The starting design was a helical minibinder of 75 residues, set against the biliverdin-producing heme oxygenase of Novosphingobium.

Target sequence: MGEIRAWLRDSTRDDHARVDDAFASFRLSDRSSYADFLAAHGRALLPLERWIGAGALLPGWRGRSEAVVEDLHALAEPVPAAPALEWPRDEAARLGALYVLEGSRMGAAVLARDVSDDLPNGYLTSRAAPGQWQALLTLLESKGSEGGTPWRQRALEGASRAFALFQAAAQEVQAAYR

Starting binder sequence: SVAELIKKVKEKVLGAYDPFEVLILGGGKGKLILKLMKKVNNIDIEDAKFATSDDYTEEELEILETVLEFAEIMV

Structure prediction before any mutation:
């Protein structure tokens, strides 16, 4: 395992646990709860993918913004507001955040099994471009080796902010129904 | 067979993903997935042939099939 990948994995374990807990109450077999789940993901994913701009980092990269919008439209649900993120856009932070998004795809495939057969599931079953995960990992190790400790700390900051954005989105969607 | 499934998961999924890697989209299943992947990772490859359906719940086997399918699509 590469040094930068191991650093990000080890440093974000608590972030992952907090996001998983924040999403634990959604029931993906229930249409209304599934729509809320997609809205929460859309609140975070749409501005995050725009901020990352991963097409400039990884040629051929395929995101999930279109898929989550299409699923919400198929449910006759509004697309959530997606204000621009005001975070610094340095490359390390963008790659750290992208690691989090691309690492989430395996869990999404598992969750898709809970979605009722008659509901749209394009977001959770969205496929990455061939080799996209490995290309990201190769790029992450190359850039982290060149940039040293300050670069790696910026990558971790980007990853942590991505997790926090998803946690906040889940909480905001749940708060709207209180 | 379950033994063949475990062997393939070890070779293909755990060759591409670390069991401790973060999954944002756990949806309350992150702990289950992590525990399951750690359980499989701790089996030596030569011992995978002894795995049976009694070692896993139906949900665990479905997760293993799903992550294997996911990994086989990746490059």

The binder's helix 2 and its flanking loops lay against target R5, R9, R13, H16, Y99, S104 and W133. Helix 3 reached target D20, V110, L111 and D114, while helix 5 ran along target R105, M106, A109, V110, R113 and R127. All structures and binding effects here were computed, not measured, and may be mistaken. Each round mutated the incumbent, the best design up to that point.

## Round 1: V22F and F70Y

Binder V22, in helix 2, had no consistent contact, while F70, in helix 5, rested on target R105 and M106. With V22F and F70Y, predicted affinity was essentially unchanged, and the start remained the incumbent. F22 reached target M106 and Y70 kept the old partners, so extra contact alone was apparently not enough.

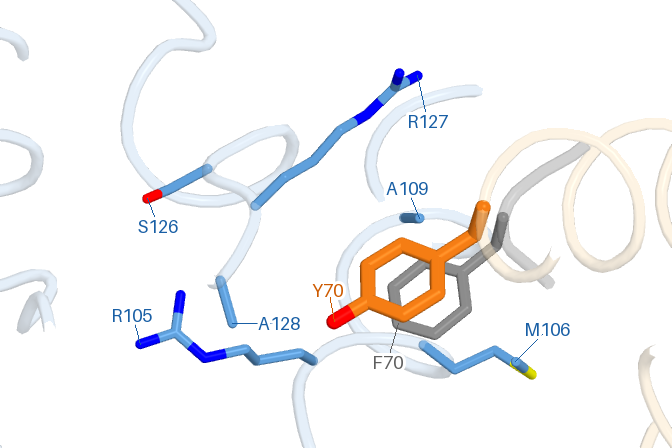
Binder F70Y near target R105, M106 and R127, with the old side chain gray, the new one orange and target residues blue. Only one of the repeated predictions is pictured each time, with dashes for its possible hydrogen bonds; the text counts only contacts that most of the models share.

## Round 2: F20Q and V75Q

F20Q replaced a helix 2 ring lying against target R9 and R13, and V75Q changed the binder's unengaged last residue. The pair came out ahead in the prediction and was carried forward. Q20 stayed against target R9 and hydrogen-bonded to R13, while Q75 grazed target G131. The new bond may have helped, but neither mutation was tested alone.

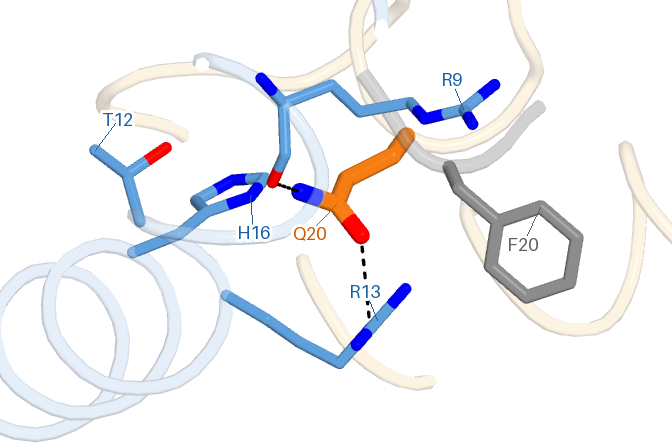
Binder F20Q beside target R9, T12, R13 and H16.

## Round 3: V13Y

In helix 1, V13Y enlarged a side chain that touched target M106. Predicted affinity fell. The tyrosine still met M106, but binder Y17 lost its contact with that methionine, suggesting that the added bulk displaced a useful neighbour.

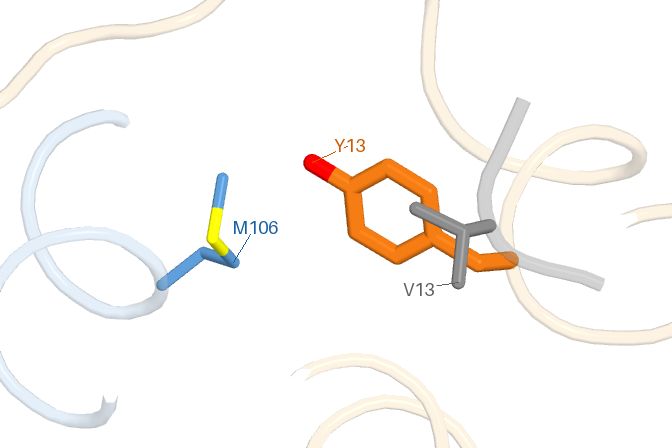
Binder V13Y next to target M106.

## Round 4: L25F and Q75V

Binder loop residue L25 sat among target V100, S104, F163 and F166, and Q75 skimmed target G131. L25F with the reversion Q75V was predicted to be tolerated, without displacing the incumbent. F25 traded target V100 for V19, F23 and H41, adding a backbone hydrogen bond to the histidine. This largely hydrophobic pocket seemed to have room for a ring.

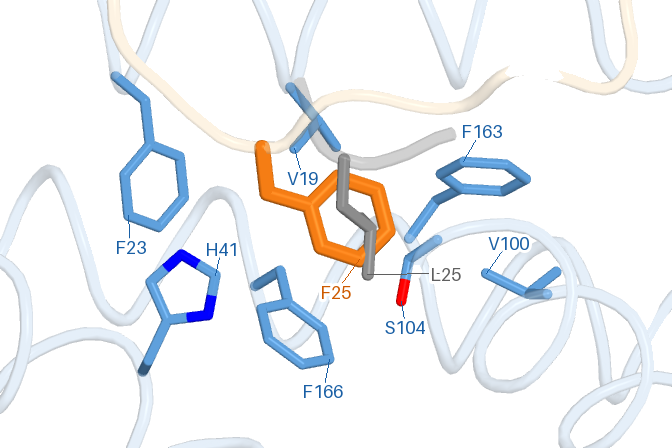
Binder L25F among target V19, F23, H41, F163 and F166.

## Round 5: E21D and L23D

In helix 2, binder E21 formed a salt bridge with target R5, hydrogen-bonded to Y99 and lay against Y99 and W133. Binder L23 brushed target H16 and G107. Together, E21D and L23D were predicted to be severely damaging.

The shorter acid at position 21 kept both polar links but lost the aromatic packing, while binder D23 hydrogen-bonded to target H16 and, through its backbone, G107. Lost packing, the cost of partly burying a new charge, or both could have been responsible.

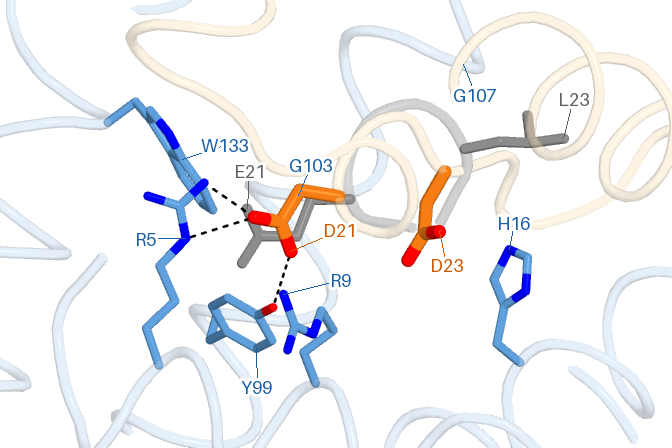
Binder E21D and L23D with target R5, H16, Y99, G107 and W133.

## Round 6: V67F and I73W

V67F and I73W enlarged two helix 5 residues that touched target M106 and R127, respectively. This variant was predicted to bind worse. Both contacts persisted and F67 also reached target V110, but binder K29 no longer lay against target L111. The large rings may have disturbed how the helices were seated.

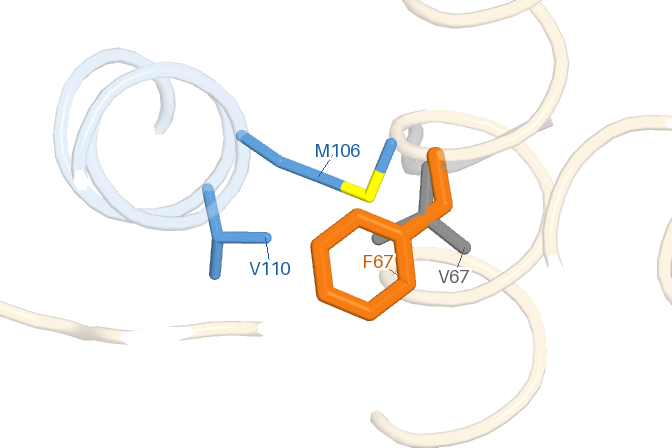
Binder V67F beside target M106 and V110.

## Round 7: F70V

F70V removed the helix 5 ring that rested on target R105 and M106. Predicted affinity rose, making this the incumbent. V70 fitted against target M106, A109 and R127, and binder M74 picked up target R105, although binder V13 lost M106. The smaller side chain probably let helix 5 settle more comfortably.

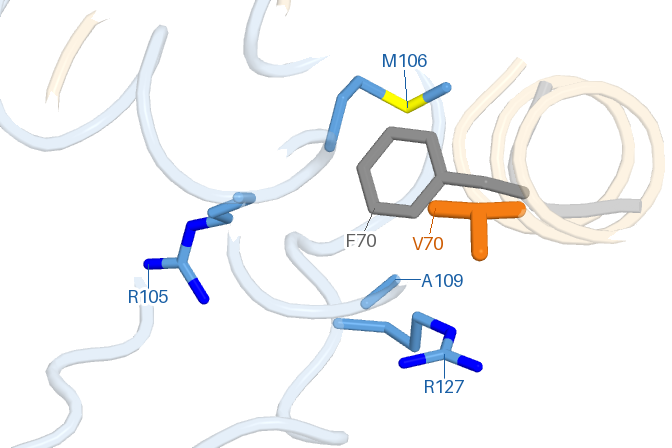
Binder F70V among target R105, M106, A109 and R127.

## Round 8: A71G

Binder A71, in helix 5, made only glancing contact with target M106. A71G came out behind in the prediction. The glancing contact remained, and a backbone hydrogen bond to target D20 moved from binder G30 to G26. These contacts explained little, but glycine's flexibility may have destabilized the helix.

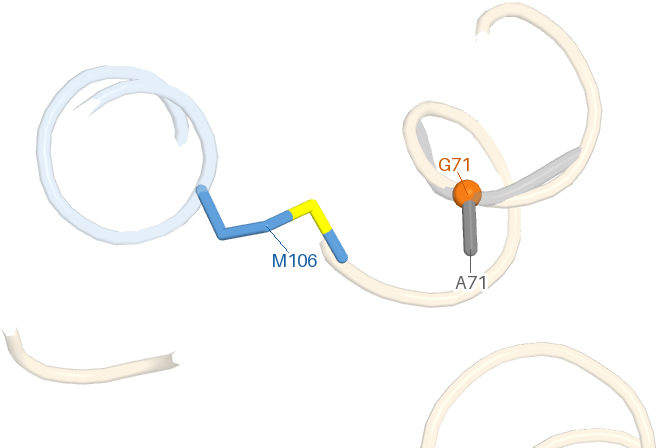
Binder A71G near target M106.

## Round 9: L23F

In the incumbent, L23 leaned on target H16 and bonded to it through the backbone. L23F left predicted affinity about level and was not kept. The backbone bond survived without the packing, suggesting that this hydrophobic contact contributed little.

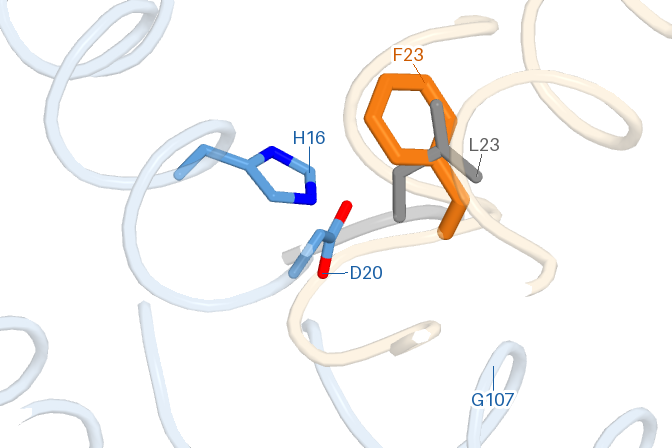
Binder L23F near target H16, D20 and G107.

## Round 10: Y17W and Q20E

Binder loop residue Y17 lay against target M106 and W133, while Q20 touched target R9 and hydrogen-bonded to R13. Y17W with Q20E was predicted to bind about as well as the incumbent, which stayed. W17 kept both partners. E20 formed a salt bridge with target R13 but sat near target D10, so attraction and repulsion may have cancelled.

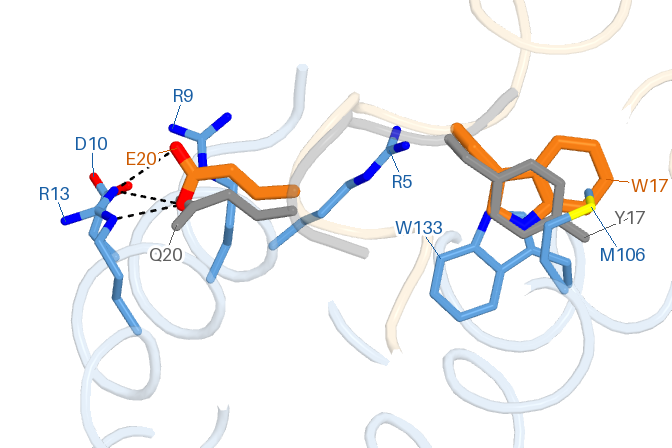
Binder Y17W and Q20E with target R9, D10, R13, M106 and W133.

## Round 11: L25K

L25K put a charge where leucine had nestled among target V100, S104, F163 and F166. Predicted affinity fell sharply. The lysine reached much the same residues as phenylalanine had, while binder I24 shifted from target V100, G103 and F163 to G107 and L111. Since the pocket accepted both leucine and phenylalanine, burying a charge was the likely penalty.

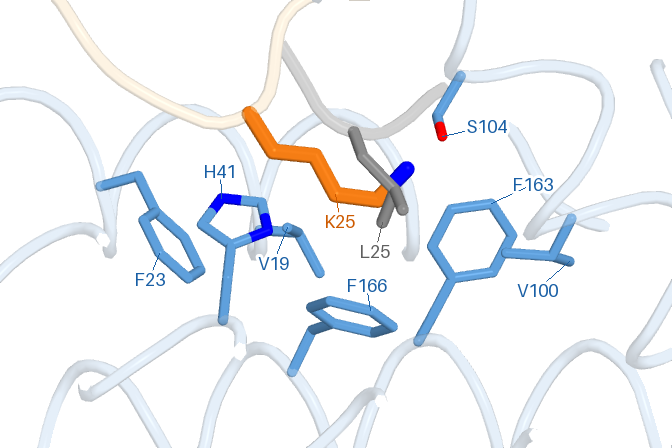
Binder L25K among target V19, F23, H41, F163 and F166.

## Round 12: E62R

E62R reversed the charge of a helix 5 residue salt-bridged to target R113. The mutation was predicted to be tolerated, though it was not adopted. The bridge gave way to two neighbouring positive charges, which surrounding water may have screened.

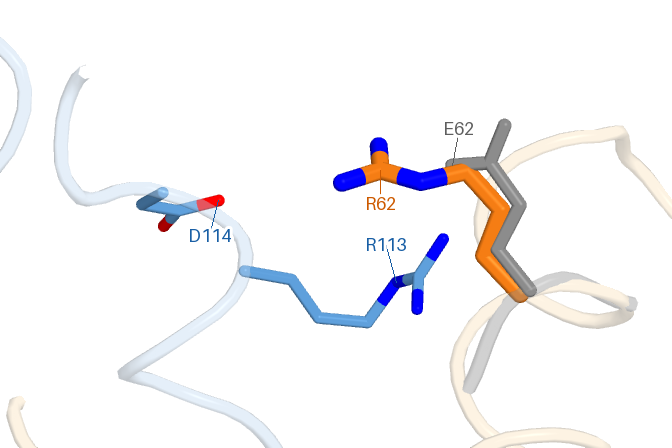
Binder E62R beside target R113 and D114.

## Round 13: I24Q and M74F

Binder loop residue I24 contacted target H16, Y99, V100, G103 and F163. In helix 5, M74 touched target R105, M106, R127 and A128 and shared a backbone bond with G131. I24Q with M74F came out about even in the prediction, and the incumbent stood.

Q24 hydrogen-bonded to the target backbone at Y99 and G103 and still touched F163, while F74 kept only target R127. The new polar bonds may have offset the lost contacts.

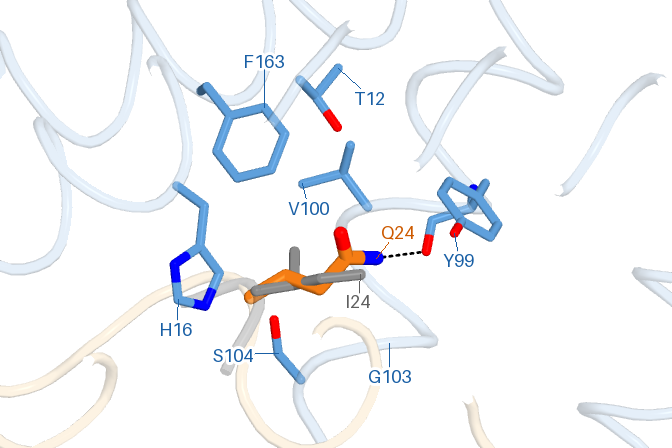
Binder I24Q among target H16, Y99, V100, G103 and F163.

## Round 14: E62L

E62L removed the acid that paired with target R113. Predicted affinity hardly moved, so glutamate stayed. Leucine only grazed the arginine, and together with round 12 this suggested that the salt bridge was dispensable.

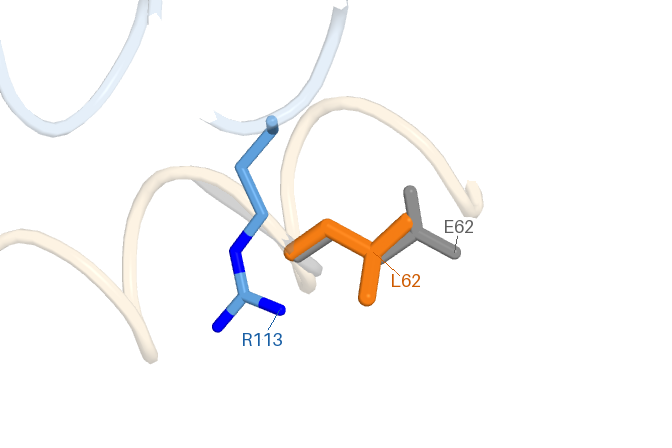
Binder E62L next to target R113.

## Round 15: D18E and G26R

D18E and G26R altered the loops flanking helix 2. Binder D18 touched target M1 and formed a salt bridge with R9, while G26 lightly met target H16, V19, D20 and L111. Predicted affinity was far lower for the pair.

E18 preserved the old interactions and R26 added only a faint touch on target F23, so the contacts did not explain the loss. One possibility was that the loop needed glycine's small size or backbone freedom.

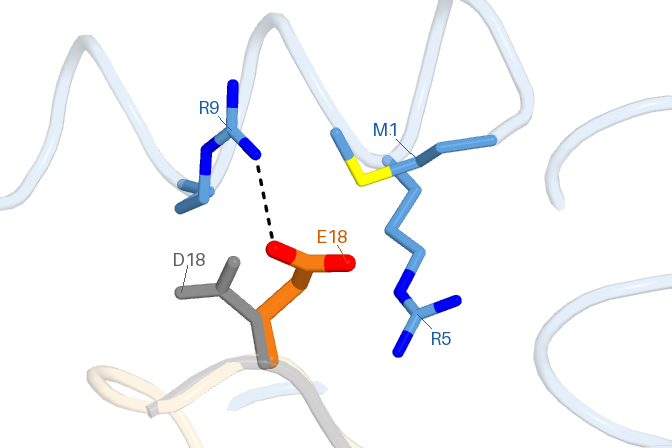
Binder D18E beside target M1, R5 and R9.

## Round 16: Q20L and L23S

Q20L changed the residue that touched target R9 and hydrogen-bonded to R13, and L23S changed the one leaning on target H16. The combination was predicted to be advantageous and became the incumbent. L20 lay against both arginines, while S23 kept the backbone bond to H16 and added a side-chain hydrogen bond. Leucine may have suited the arginines' aliphatic stems, and serine the histidine, but their contributions were not separated.

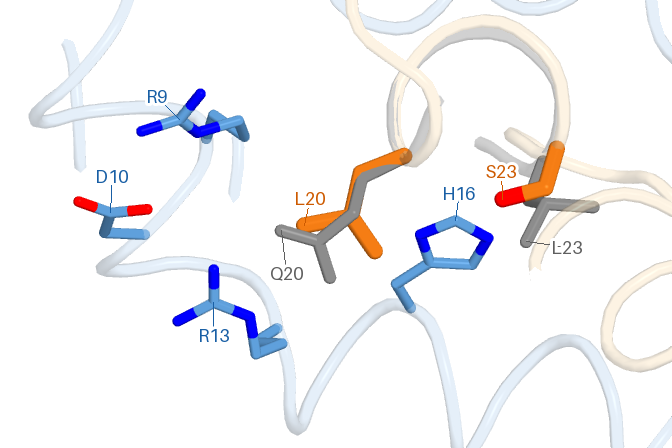
Binder Q20L and L23S with target R9, D10, R13 and H16.

## The resulting design

The best design overall carried F20L, L23S, F70V and V75Q, and was predicted to bind far better than the start, with a confidently modelled interface.

Final binder sequence: SVAELIKKVKEKVLGAYDPLEVSILGGGKGKLILKLMKKVNNIDIEDAKFATSDDYTEEELEILETVLEVAEIMQ

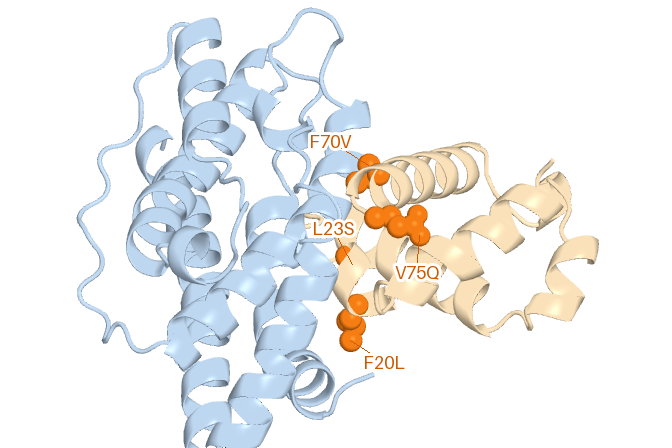
The final complex, with the target pale blue, the binder pale orange and side chains that differ from the start as orange spheres.

## What this target wanted

Around helix 2, the predictions favored a hydrophobic residue at binder position 25, in the pocket near target F166. The best design also held E21 against target R5, Y99 and W133, D18 against target R9, and aromatic Y17 against target M106 and W133. Leucine at position 20 and a small, neutral hydrogen-bonding residue at 23 were favored as a pair.

Along helix 5, the predictions favored modest aliphatic side chains facing target M106 and R127, most clearly valine at binder position 70, while charge at 62 mattered little. They disfavored lysine at 25, tyrosine at 13 and glycine at 71. Three combinations were also worth avoiding on predicted affinity, although the responsible member of each was unresolved: E21D with L23D, V67F with I73W, and D18E with G26R.